# Mutational analysis of a nanobody interface

The target is a phosphoribosylaminoimidazole carboxylase C-terminal domain-containing protein.

Target sequence: MINILGPEGFEGPYAVEGIKAAMKVPGVTLYIYGKHSSKPRRKLGHVTATGRTVSEAVLRATKAKKAIKLIPSATGGNV

Starting nanobody, numbered sequentially: QVQLQESGGGLVQAGGSLRLSCAASGTISSDDPMGWYRQAPGKERELVAGINLGRSTVYADSVKGRFTISRDNAKNTVYLQMNSLKPEDTAVYYCAVHRSGDSLGVGDIRYWGQGTQVTVSS

All structures and outcomes here come from computation rather than experiment.

## 1. G101->D and S103->I

In the binder's CDR3, G101 grazes target K20, and S103 grazes target V16, E17 and V79. Mutating both is predicted to weaken binding greatly relative to the parent, the best design so far. The mutant has no reliable pose and is discarded. Losing glycine's flexibility may strain the loop, but either mutation could be responsible.

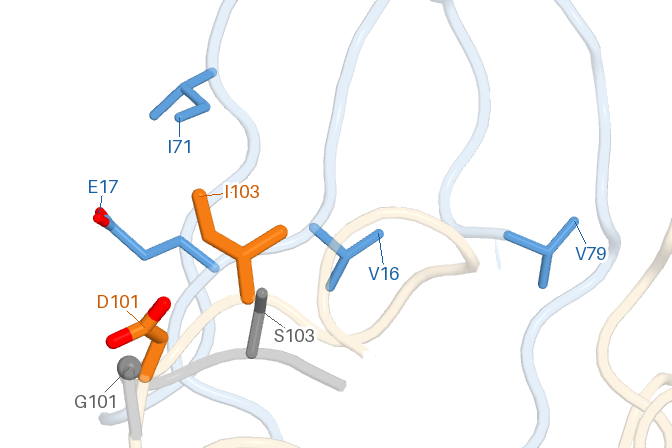
G101->D and S103->I near target V16, E17 and V79, with old side chains gray, new ones orange and target residues blue. Each close-up shows one of several predicted models, with close polar atoms joined by dashes; only those that persist from model to model count as bonds in the text.

## 2. T57->I and D102->Y

Binder T57 pairs its backbone with target V28 and L30 and hydrogen-bonds to T29, while binder D102 hydrogen-bonds along target G18 to A21. With both replaced, the target is expected to find a far looser partner. No dependable pose emerges, perhaps because two small polar anchors become bulkier and more hydrophobic at once.

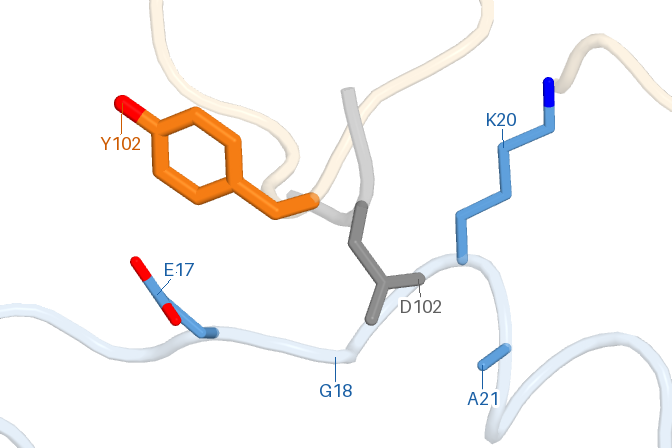
D102->Y near target E17, G18, K20 and A21.

## 3. V58->P

V58, in the binder's CDR2, rests against target M23 and L30. In the prediction, proline seems to hurt badly, leaving no credible pose. Its ring probably distorts the strand whose neighbouring residues, 57 and 59, pair with the target backbone.

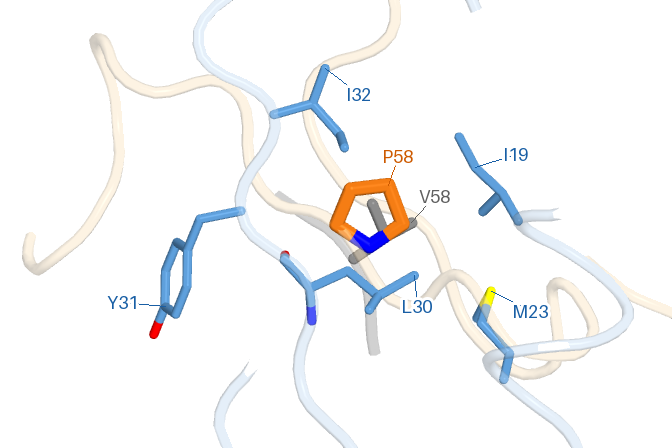
V58->P laid onto the parent's pose, near target I19, M23 and L30.

## 4. D32->G and G105->P

Binder D32 forms a salt bridge with target K20, and binder G105 pairs its backbone with target V79. The computed verdict on this mutant is strongly detrimental, and its placement is uncertain. Glycine cannot form the salt bridge, and proline restricts the backbone and lacks an amide hydrogen. Either could matter.

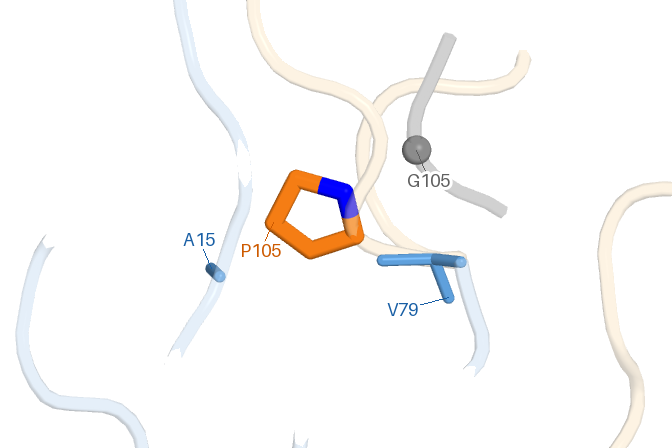
G105->P near target A15 and V79.

## 5. G50->Y and Y59->H

Binder G50 brushes target M23. Binder Y59 lies against target T29 and Y31 and pairs its backbone with L30 and I32. With these mutations, predicted binding goes down, and no trustworthy pose remains. Tyrosine may crowd position 50, or histidine may cover the target strand less well.

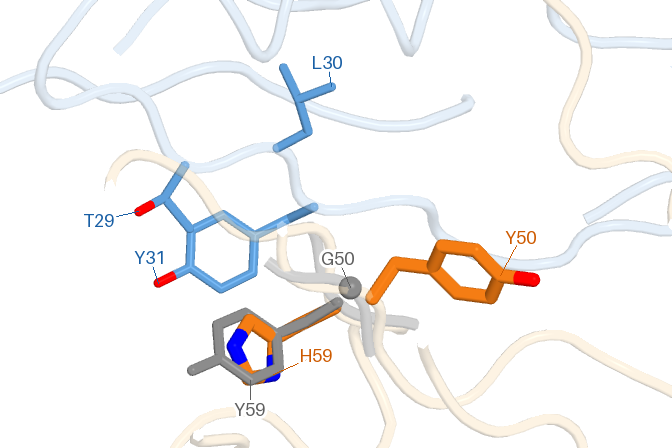
G50->Y and Y59->H near target T29, L30 and Y31.

## 6. P33->I and R99->Q

Binder P33 contacts K20 and M23 on the target helix, and binder R99 only skims K20. The predicted verdict is a gain, and this mutant becomes the parent.

I33 keeps both contacts, Q99 hydrogen-bonds to K20 through its backbone, and binder D31 gains a salt bridge with target K24. Binder D102 loses contacts with target G18 and I19 and approaches the like-charged E17. Isoleucine may fit the helix better, and glutamine may ease repulsion near K20, but their contributions cannot be separated.

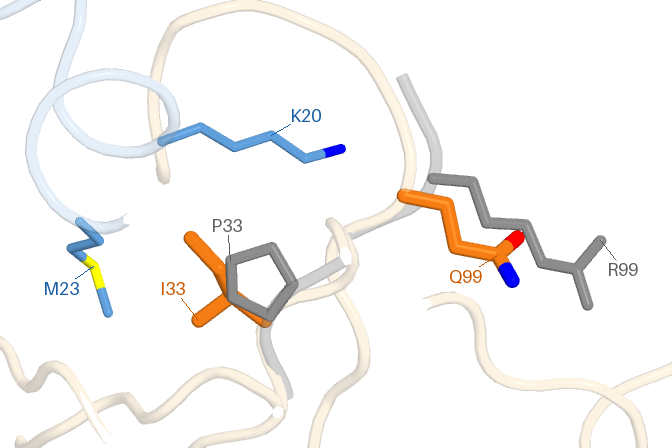
P33->I and R99->Q beside target K20 and M23.

## 7. S103->F

Binder S103 makes marginal contact with target V16 and V79. Phenylalanine here is predicted to leave binding about as it is, so the parent stays. The ring covers target A15, V16, E17 and V79, showing that added contact need not bring a computed benefit.

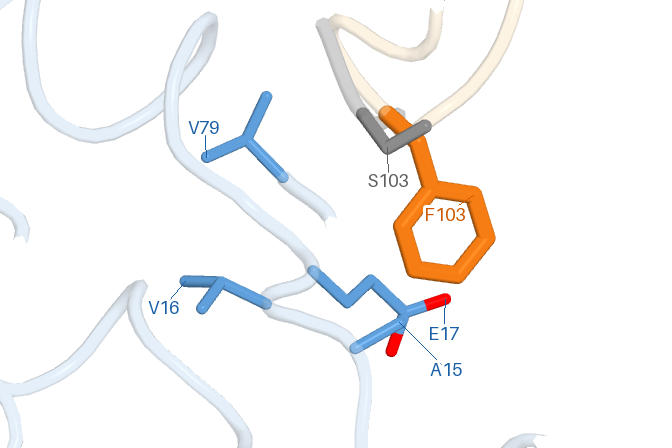
S103->F beside target A15, V16, E17 and V79.

## 8. V58->R

Binder V58 sits on the hydrophobic side chains of target M23 and L30. With arginine here, the target is expected to find a much looser partner. No reliable pose forms, plausibly because a long, charged side chain fits this nonpolar patch poorly. Together with the proline mutant, this suggests a need for a compact hydrophobic residue suited to a strand.

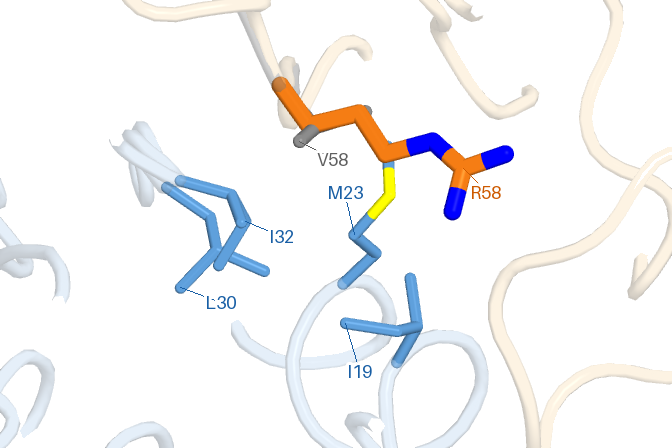
V58->R near target I19, M23, L30 and I32.

## 9. L53->S

Binder L53, in CDR2, has no persistent target contact. The change seems to do little to predicted binding and is not kept. Serine also stays clear of the target, although binder G105 recovers its backbone pairing with target V79.

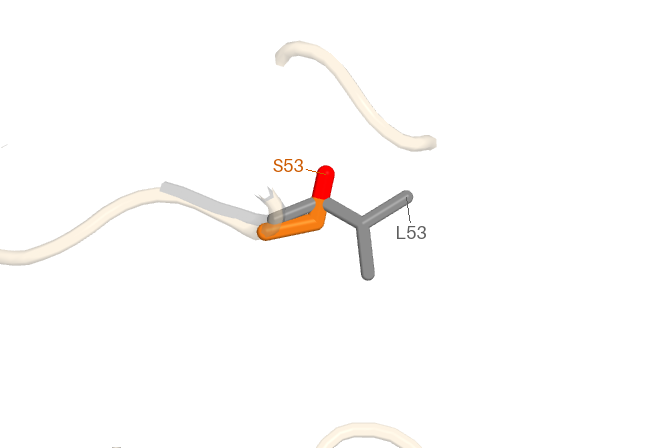
L53->S, with no target residue close enough to draw.

## 10. I33->A and T57->F

Binder I33 leans on target K20 and M23, while binder T57 hydrogen-bonds to target V28, T29 and L30. The computed verdict is detrimental, and the parent stands.

A33 no longer holds the helix. F57 keeps the backbone pairing but trades the hydrogen bond to T29 for packing. Alanine's short reach or the missing hydroxyl could each explain the decline.

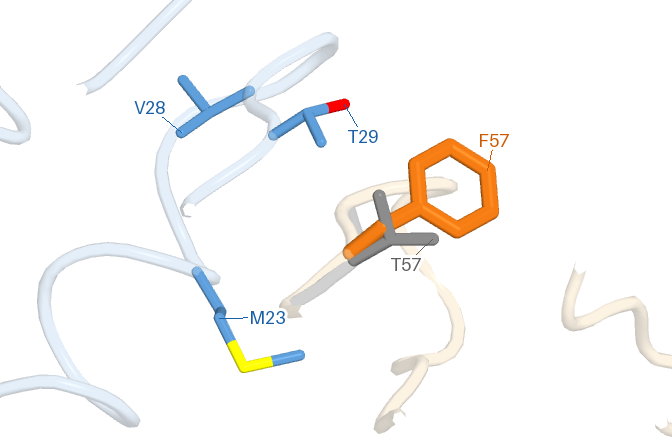
T57->F beside target M23, V28 and T29.

## 11. Q99->R and S100->P

Binder Q99 bonds to target K20 through its backbone, and binder S100 just reaches that lysine. With both mutated, predicted binding falls, so neither change is kept.

R99 retains the bond, P100 remains peripheral, and binder H98 gains a hydrogen bond to K20. These contacts do not explain the loss, though restored positive charge or a stiffer loop might.

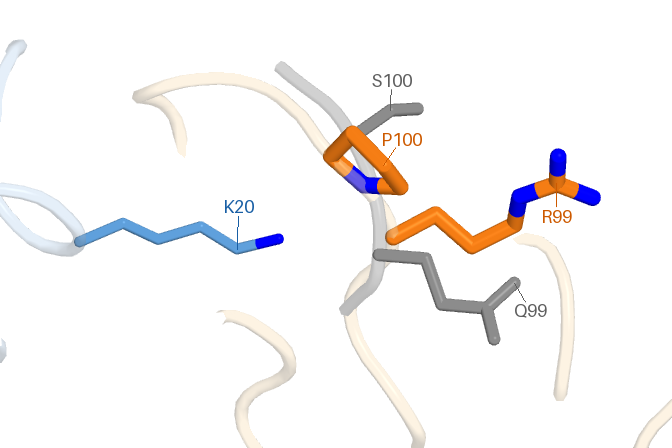
Q99->R and S100->P near target K20.

## 12. L53->S and S103->F

Binder L53 lies away from the target, and binder S103 grazes target V16 and V79. The predicted verdict for the pair is a gain, making this mutant the parent.

F103 again covers target A15 to E17 and V79, while S53 makes no lasting contact. Binder V58 now reaches target I19, and binder G105 pairs with V79. Each mutation was about neutral alone, so small effects may be adding up.

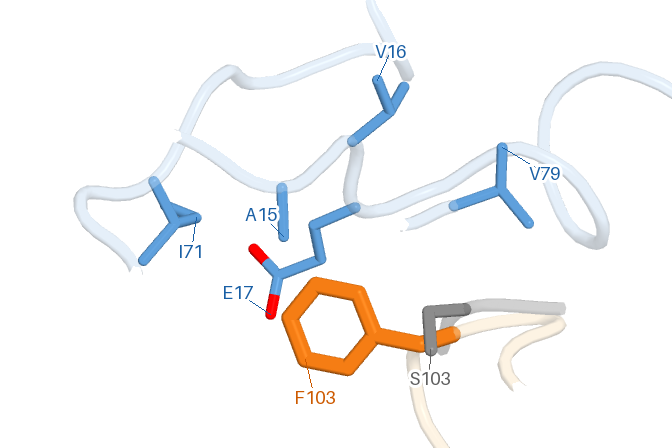
S103->F beside target A15, V16, E17 and V79.

## 13. I33->Y and T57->L

Binder I33 touches target K20 and M23, and binder T57 bonds to the target strand at V28 to L30. These mutations are predicted to weaken binding severely, with no dependable pose. Tyrosine may be too large against the helix, and leucine lacks threonine's hydroxyl. Every replacement of T57 has fared poorly, but always alongside another mutation.

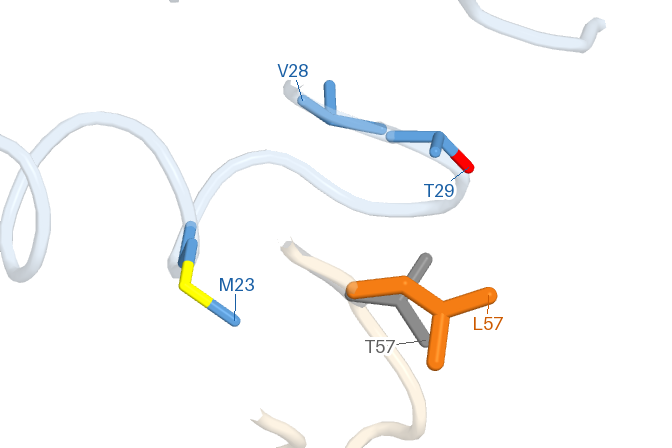
T57->L near target M23, V28 and T29.

## 14. G50->L and Y59->N

Binder G50 lightly touches target M23, and binder Y59 spans target T29 and Y31. With both replaced, the target is expected to find a looser partner, so the parent remains.

L50 adds little contact. N59 preserves the backbone pairing and touches Y31 but no longer covers T29, while binder D31 and D32 lose their salt bridges. Reduced packing at 59 or added bulk at 50 may shift the binder.

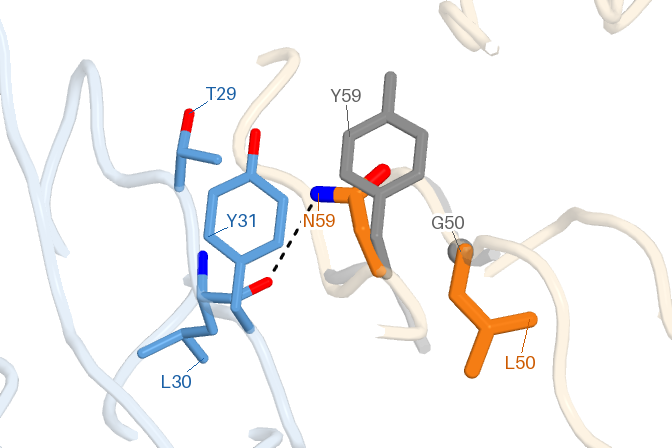
G50->L and Y59->N near target T29, L30 and Y31.

## 15. N52->A and F103->S

Binder N52 hydrogen-bonds to the backbone of target M23, and binder F103 covers target A15 to E17 and V79. Together the changes seem to hurt predicted binding and are discarded.

A52 touches M23 without the hydrogen bond, S103 retains only glancing contacts, and binder V58 loses target I19. Losing the ring probably contributes, since it undoes part of an earlier gain, but the cost of N52->A is not isolated.

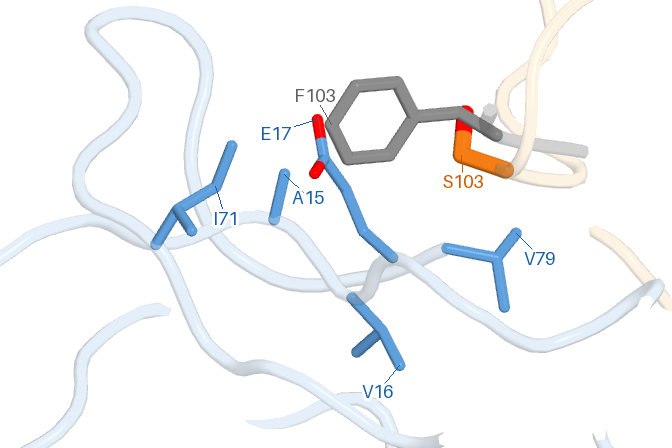
F103->S beside target A15, V16, E17 and V79.

## 16. R110->Q

Binder R110, in CDR3, has no sustained target contact. The computed verdict on glutamine is beneficial, and the mutation is kept.

Q110 also stays off the target, and binder D32 loses its salt bridge to target K20, so the contacts do not explain the gain. Less positive charge may suit the target's lysine-bearing helix.

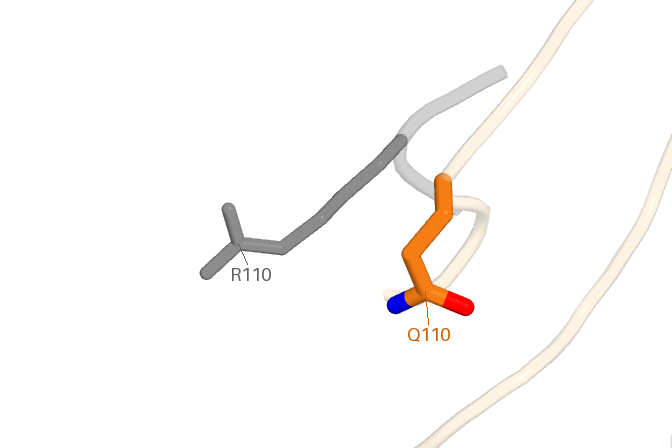
R110->Q, with no target residue close enough to draw.

## What the predictions favor

The best design carries P33->I, L53->S, R99->Q, S103->F and R110->Q. It has a confidently modelled interface and is predicted to bind far better than the starting nanobody.

Final sequence: QVQLQESGGGLVQAGGSLRLSCAASGTISSDDIMGWYRQAPGKERELVAGINSGRSTVYADSVKGRFTISRDNAKNTVYLQMNSLKPEDTAVYYCAVHQSGDFLGVGDIQYWGQGTQVTVSS

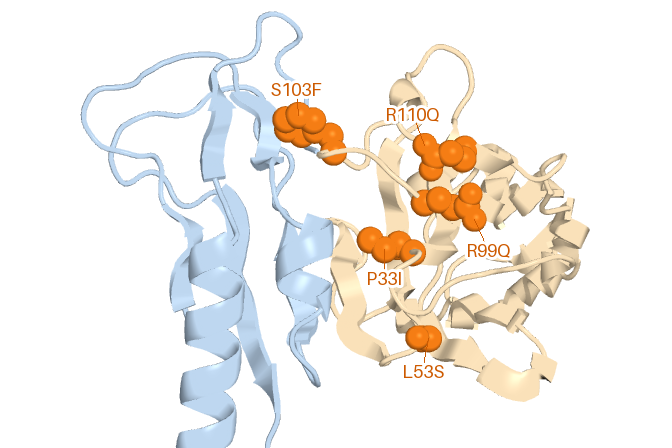
The final complex, with the target pale blue, the binder pale orange and mutated side chains as orange spheres.

The predictions favor a binder that pairs its backbone with target V28 to I32, using binder positions 57, 59 and 61. The clearest side-chain preference is for a compact hydrophobic residue at binder 58, against target I19, M23 and L30. Less certainly, they favor threonine at 57, tyrosine at 59 and glycine at 50, with N52 and S56 bonding to the target backbone around M23.

Against the target helix, the favored binder offers a medium-sized hydrophobic residue at 33, an acid at 31 for target K24, and neutral glutamine at 99 near target K20. Glutamine also beats arginine at binder 110, away from the interface. Around target V79, the best design uses L47, L104, the G105 backbone and an aromatic ring at 103, which helps when paired with S53.

The predictions argue most firmly against proline or arginine at binder 58. Bulk at 50, alanine or tyrosine at 33, and new prolines in CDR3 also look unfavorable, although that evidence comes only from double mutants.